Target, a bacterial four-helix bundle protein: MLRIYDVVLKMIAGLATIAEQIERRDSDLARQMRRAAASVALNTAEGMGNTAGHKRQRYQTALGSAREVMACVDVAKAMRYVTDVDADTVDHLDHVIATLVRLVRPGA

Starting minibinder: SEQWDEINRTIFKLFRGSKALRRLEARADAGDGGVLDRIAAARRSIDADVRELARLLREYRRDN

This is the structural model for those sequences.
Amino acid sequence: MLRIYDVVLKMIAGLATIAEQIERRDSDLARQMRRAAASVALNTAEGMGNTAGHKRQRYQTALGSAREVMACVDVAKAMRYVTDVDADTVDHLDHVIATLVRLVRPGA
Amino acid sequence: SEQWDEINRTIFKLFRGSKALRRLEARADAGDGGVLDRIAAARRSIDADVRELARLLREYRRDN
């Protein structure tokens, strides 16, 4: 399993509890976060497998989706839908974003 | 949701398979040539699970 893809899957696994907590209060936000998380996984996988011509575009989409996941978590915290946010999950999300930022830069 | 639960189950299956593969590879590196067929089988199983996960994720995006 490739390095970045493994971290994306760890992030998604950690989001399961957060998404359930959100869903009890705001099912639209939970769906939005889950869709964004799925998009991170799909676009990261396609970027890893594609030719150089499309690779950066897929990573750019994955990055946007990862930032959307973070925004959903931030909204959930501000709305107090979640009482504790697992630090390991946030660390995985930060790692995913940092790696994707590197992968979308010219010359990376 | 039922679709998301299946996605999570597949992710954890991949984590278990990956851990098992790493253990087999360590044994081979230490000189146990008896595990090479098990390594090949584990790699095939992981490849199948990655393809299944991709299918489940696409289905989720389509339906939600």
């Amino acid at each position: 399993m490739l390095r970045i893809y493994d971290v994306v899957l760890k992030m998604i696994a950690g989001l399961a509890t957060i998404a359930e907590q959100i869903e009890r209060r705001d099912s639209d936000l939970a769906r939005q976060m889950r869709r964004a998380a799925a998009s991170v996984a799909l676009n990261t996988a396609e970027g890893m497998g594609n030719t150089a011509g499309h690779k950066r575009q897929r990573y750019q989409t994955a990055l946007g989706s990862a930032r959307e996941v973070m925004a959903c978590v931030d909204v959930a915290k501000a709305m107090r839908y979640v009482t504790d946010v697992d630090a390991d999950t946030v660390d995985h999300l930060d790692h995913v974003i940092a790696t994707l930022v590197r992968l979308v830069r010219p010359g990376a | 949701s039922e679709q998301w639960d299946e996605i999570n189950r597949t992710i954890f299956k991949l984590f278990r398979g990956s851990k098992a593969l790493r253990r087999l590879e360590a044994r081979a590196d230490a000189g146990d040539g008896g595990v090479l067929d098990r390594i090949a089988a584990a790699r095939r199983s992981i490849d199948a699970d990655v393809r299944e996960l991709a299918r489940l994720l696409r289905e989720y995006r389509r339906d939600n």

Every structure and outcome here is computed, not measured, with each effect resting on how a predictive model rates the interface.

## Step 1: S18→M

The starting design is the first baseline. In the binder's first helix, S18 grazes target M1. With S18→M, computed binding goes down, and serine stays. The methionine only brushes target D6, so its extra length seems to find little to rest on.

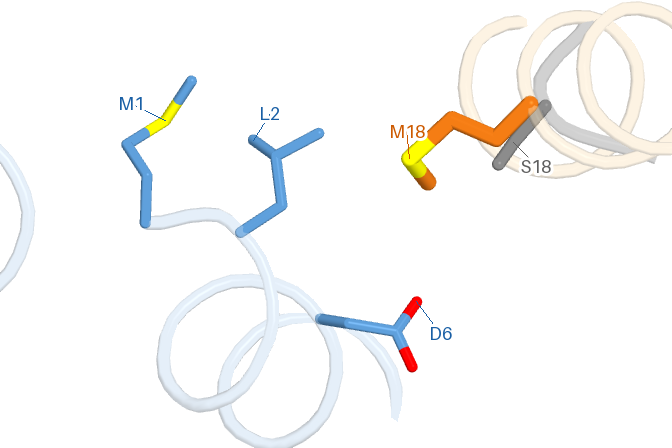
S18→M near target M1, L2 and D6, with the old side chain gray, the new one orange and target residues blue. These views use one predicted model apiece and draw its polar contacts as dashes; the discussion ignores those that don't recur across predictions.

## Step 2: F15→D

Binder F15, in the first helix, lies against target L9 and K10. F15→D scores far below the baseline and is dropped. The binder can no longer be placed reliably, probably because a short, charged side chain is a poor cover for the nonpolar target L9.

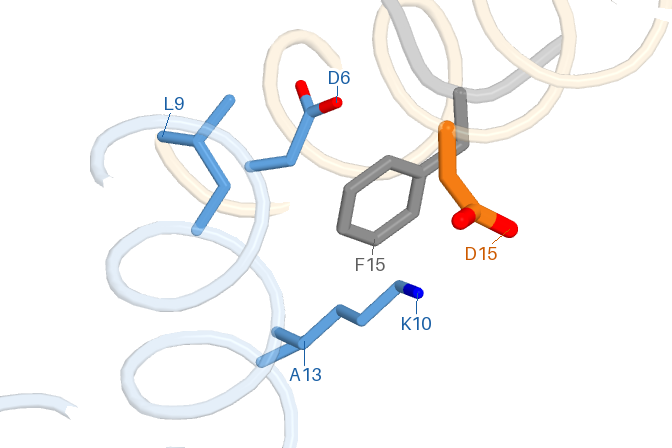
F15→D beside target D6, L9, K10 and A13.

## Step 3: L14→F

The neighboring binder residue, L14, lightly touches target M1 and L9. After L14→F, computed binding goes down sharply, so leucine remains. The ring does settle against target L9, and the contacts alone do not explain the loss.

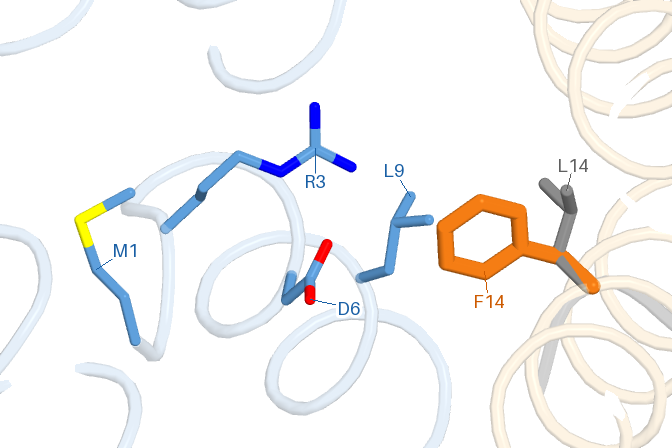
L14→F with target M1, R3, D6 and L9.

## Step 4: N8→H

N8→H replaces a first-helix asparagine that skims target I12, A13 and A16. The variant scores far below the baseline and is discarded. No dependable binding mode emerges. A bulky, polar ring may fit poorly against this nonpolar patch.

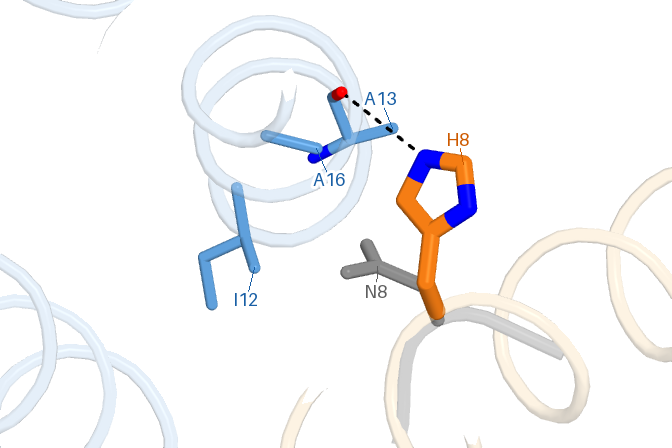
N8→H facing target I12, A13 and A16.

## Step 5: L53→Y and L57→V

In the binder's second helix, L53 contacts target L9, while L57 rests on target A38 and L42. Together, L53→Y and L57→V send computed binding far down, and neither is kept. The binder's placement becomes uncertain. Enlarging one leucine or shortening the other could spoil the fit, but this step cannot separate the two.

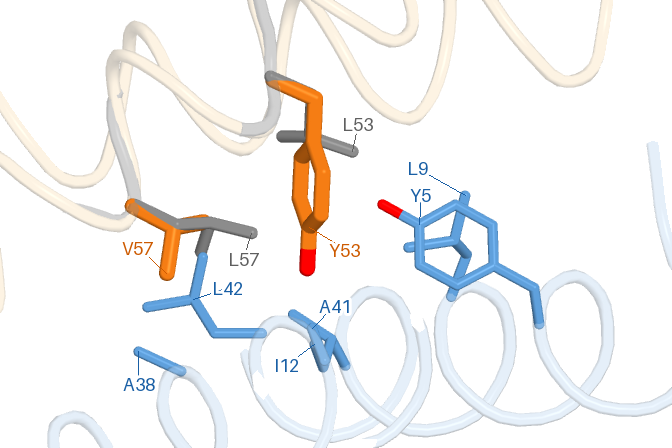
L53→Y and L57→V laid onto the baseline's pose, with target Y5, L9, I12, A38, A41 and L42.

## Step 6: F12→D and L14→R

In the first helix, binder F12 covers target A13, and binder L14 grazes target M1 and L9. The pair F12→D and L14→R scores far below the baseline and is rejected. The prediction yields no trustworthy arrangement. Both substitutions put charge in place of a nonpolar side chain, and either or both could be responsible.

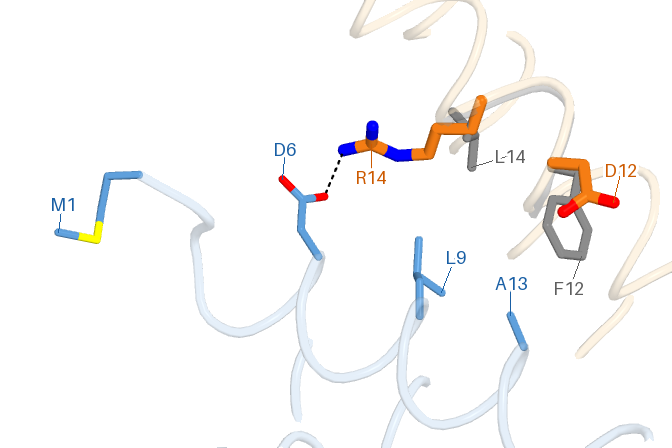
F12→D and L14→R near target M1, D6, L9 and A13.

## Step 7: L53→Y

L53→Y is now made alone, replacing the second-helix leucine that meets target L9. Computed binding goes down steeply, and leucine is retained. Again the binder has no reliable placement, suggesting that a large ring with a hydroxyl does not fit here. This substitution is enough to account for step 5, leaving the effect of L57→V unknown.

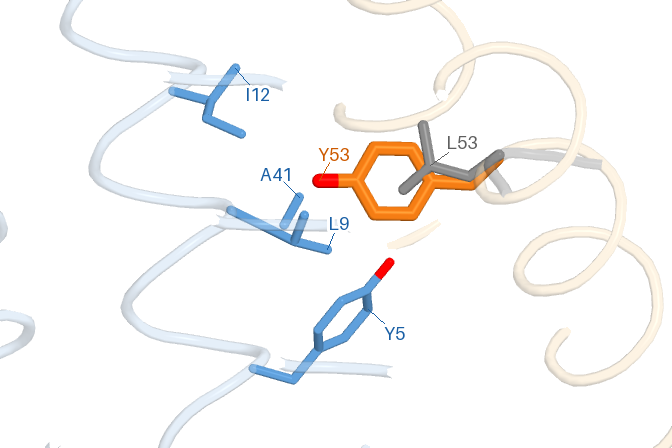
L53→Y laid onto the baseline's pose, with target Y5, L9, I12 and A41.

## Step 8: R61→L

Near the end of the second helix, binder R61 contacts target A38 and L42. It has a backbone hydrogen bond to target R35, whose positive charge lies close to its own. R61→L scores above the baseline and is carried forward.

The leucine keeps the hydrogen bond and nestles against target R35, A38 and S39, while binder L57 gains target A41. The likely benefit is that charge repulsion gives way to nonpolar contact, which the hydrocarbon stem of an arginine can accept.

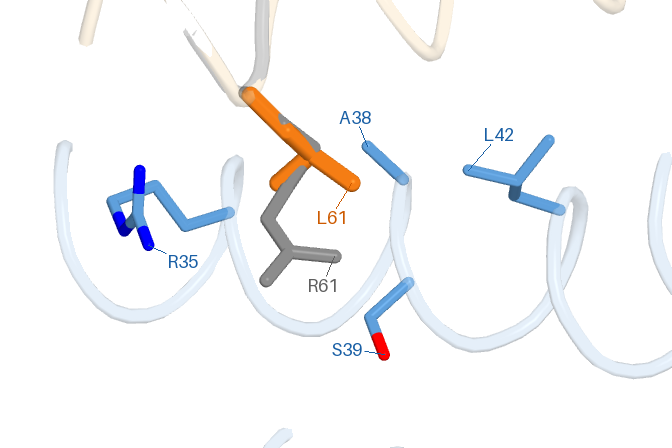
R61→L among target R35, A38, S39 and L42.

## Step 9: N64→E

The binder's terminal loop residue, N64, has backbone hydrogen bonds to target R31 and R35. With N64→E, computed binding goes down, so asparagine stays. Both bonds persist, and binder Y60 and L61 gain target A38 and L42, respectively. An acid beside two arginines looks attractive, and these contacts leave the decline unexplained.

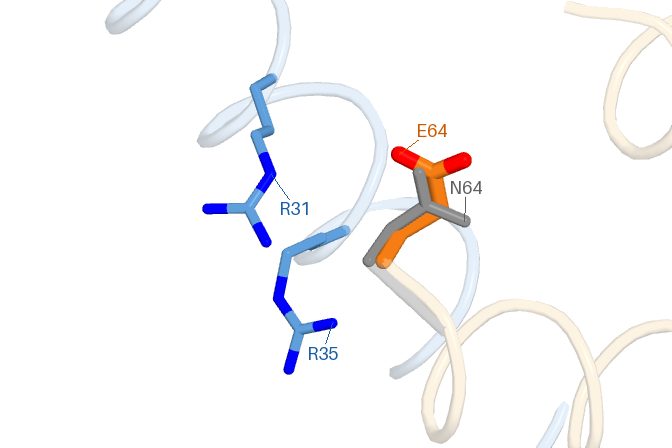
N64→E beside target R31 and R35.

## Step 10: F12→I

F12→I exchanges the first-helix ring over target A13 for a branched side chain. It scores below the baseline and is set aside. The isoleucine makes no lasting target contact, and binder F15, which reaches target A13 in the baseline, no longer does. The cost may come from disturbing that neighbor.

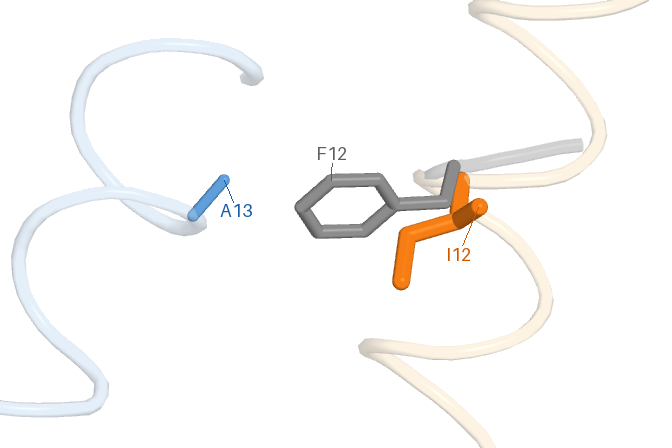
F12→I next to target A13.

## Step 11: I11→K

Binder I11, in the first helix, sits against target L9 and I12. I11→K drives computed binding far down and is dropped. No convincing complex is predicted, probably because the lysine's charge would be buried against two hydrocarbon side chains.

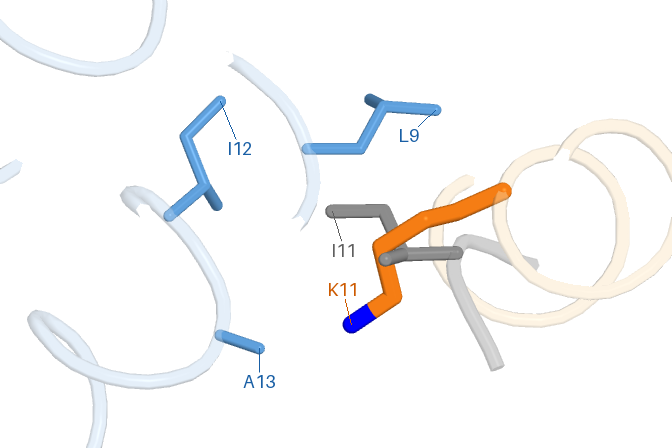
I11→K with target L9, I12 and A13.

## Step 12: F15→Y and V50→A

Binder F15 now spans target L9, K10 and A13, and V50 in the binder's second helix contacts target Y5. Combining F15→Y with V50→A scores far below the baseline, which stands. The tyrosine retains only target K10, and the alanine has no consistent partner. Both sites lose nonpolar contact, so either could contribute.

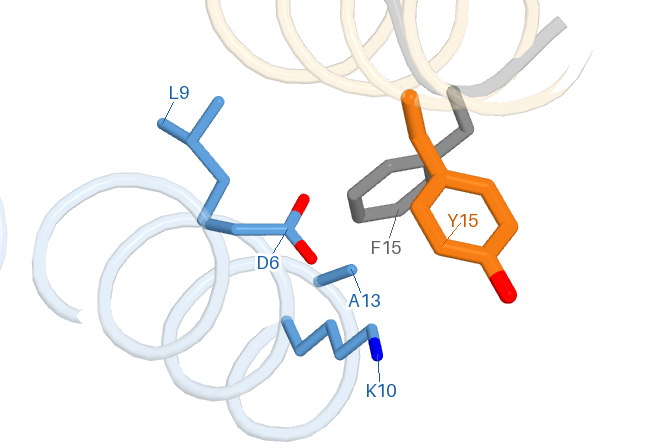
F15→Y beside target D6, L9, K10 and A13.

## Step 13: N8→I and S18→M

In the first helix, binder N8 still skims target I12, A13 and A16, while binder S18 now has no regular contact. With N8→I and S18→M, computed binding goes up, and both join the baseline.

The isoleucine rests on target A16 and the methionine on target M1. Binder Y60 also gains target A38, and binder L61 gains target L42. Since S18→M alone scored lower in step 1, a nonpolar match at position 8 is a plausible source of the gain. However, the baseline has changed since then, and N8→I is not tested alone.

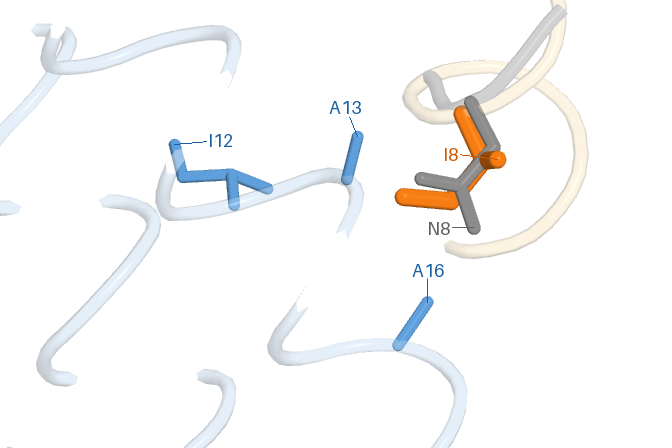
N8→I facing target I12, A13 and A16.

## Step 14: L57→E

Binder L57 lies across target A38, A41 and L42 from the second helix. L57→E scores far below the baseline and is discarded. The glutamate only brushes target R35, A38, S39 and L42, and the binder shifts. Its first helix finds new partners, but W4, I8 and I11 lose target I12, A16 and L9, respectively. The cost of burying a charge probably drives this rearrangement.

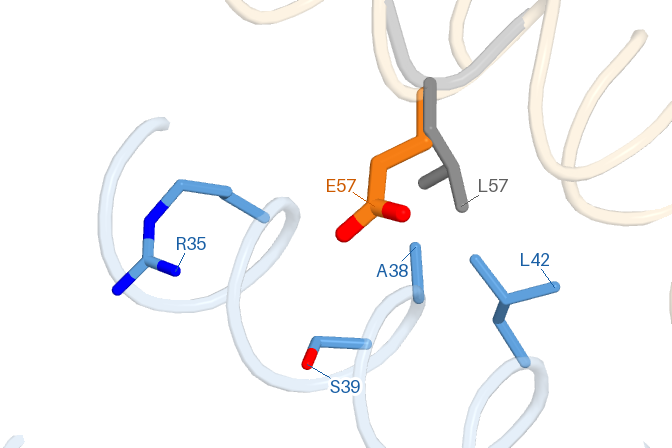
L57→E with the old binder laid onto the new pose, near target R35, A38, S39 and L42.

## Step 15: L57→F

L57→F puts an aromatic ring at the same site over target A38, A41 and L42. Computed binding is essentially unchanged, and leucine stays. The ring reaches target L9, I12, A38 and A41, while binder F15 loses target A13. The site apparently tolerates a larger nonpolar group, with gains and losses balancing.

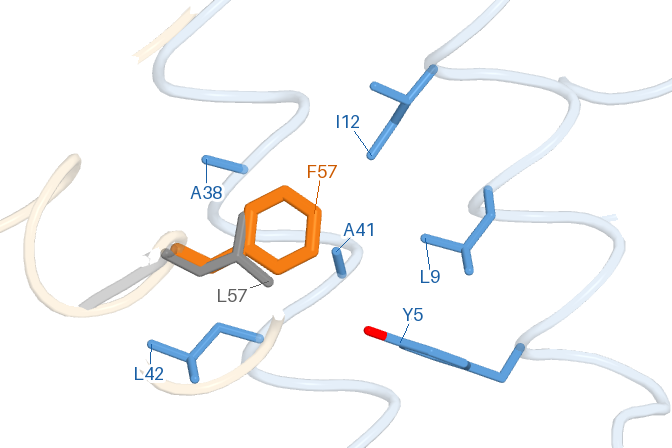
L57→F among target Y5, L9, I12, A38, A41 and L42.

## Step 16: F15→L

F15→L replaces the first-helix ring that covers target L9, K10 and A13. The variant scores above the baseline and takes its place.

The leucine keeps target L9 and K10. Binder L14 now presses on target L9, while binder M18 meets target D6 and binder R22 forms a salt bridge with that aspartate. Binder L53 and L61 lose target L9 and L42, respectively. A smaller side chain that is still nonpolar may let this end of the helix sit closer.

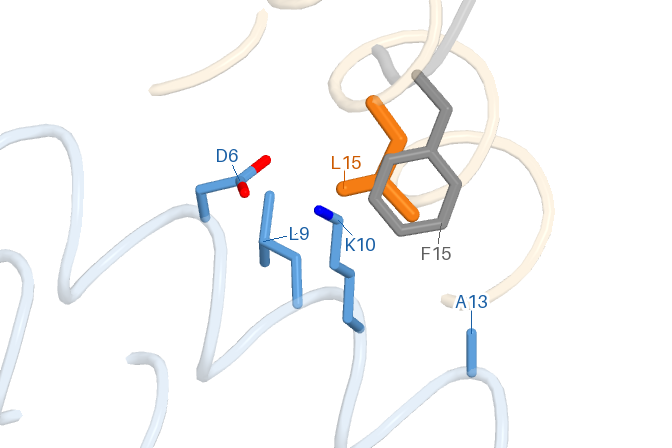
F15→L beside target D6, L9, K10 and A13.

## Step 17: Y60→D

Binder Y60, in the second helix, lies along target R34, R35 and A38. After Y60→D, computed binding goes down sharply, so tyrosine remains. The aspartate holds no stable contact, and binder L57 loses target A41, although binder N64 gains a backbone hydrogen bond to target R35. These arginines seem better served by a broad ring than by a short side chain of opposite charge.

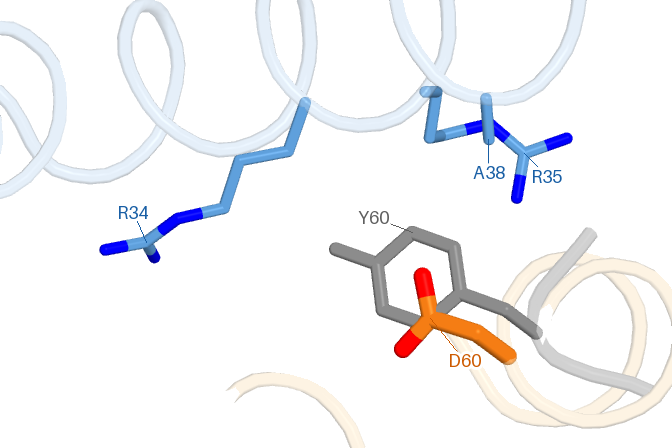
Y60→D near target R34, R35 and A38.

## Step 18: F12→D

F12→D is now made alone, removing the first-helix ring from target A13. It scores about level with the baseline, which keeps phenylalanine. The aspartate just grazes target A13, and the salt bridge from binder R22 to target D6 disappears.

Position 12 may lie at the rim, where a charge can stay in water. This casts suspicion on L14→R in step 6 and suggests that ring loss alone does not explain step 10, though both had different baselines.

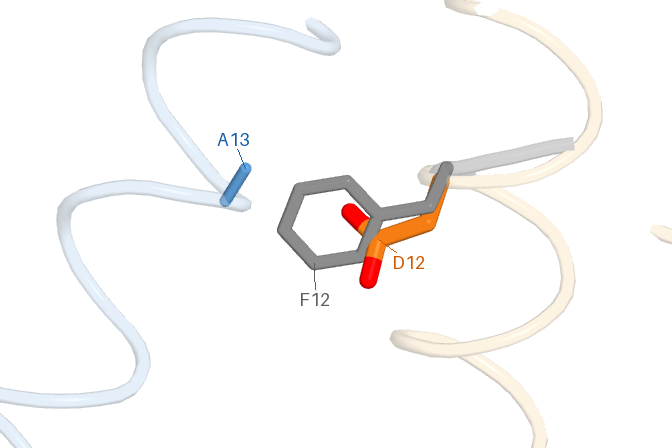
F12→D next to target A13.

## The resulting design

The best design comes from step 16, carries N8→I, F15→L, S18→M and R61→L, and scores far above the start, with a confidently predicted interface.

Final sequence: SEQWDEIIRTIFKLLRGMKALRRLEARADAGDGGVLDRIAAARRSIDADVRELARLLREYLRDN

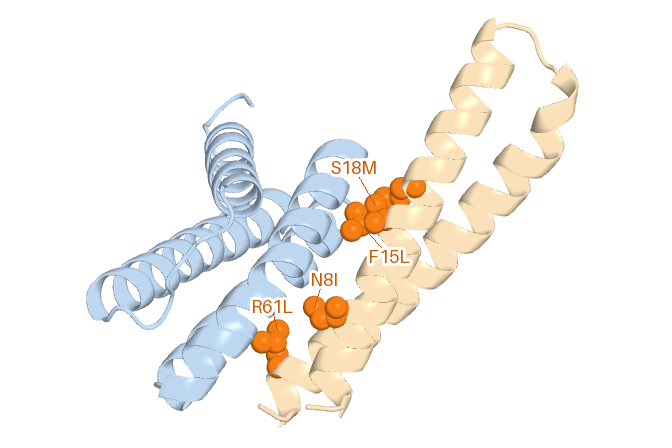
The final complex, with the target pale blue, the binder pale orange and side chains that differ from the start as orange spheres.

The predictions favor a nonpolar face spread over both binder helices. On the first, W4, I8, I11, L14 and L15 cover the target strip of L9, I12 and A16, with leucine preferred to phenylalanine at 14 and 15. On the second, V50 meets target Y5, position 57 accepts leucine or phenylalanine over target A38 and A41, and a ring at 60 and leucine at 61 suit the surface around target R35. Salt bridges from binder R22 and R58 to target D6 and E46 flank this face, though neither they nor W4 are tested directly.

The predictions disfavor charge at binder positions 11, 15 and 57, histidine at 8, tyrosine at 53 and arginine at 61. Acids at 60 or 64 also score lower despite the nearby target arginines. In these models, the target mainly rewards nonpolar side chains sized to fit its surface.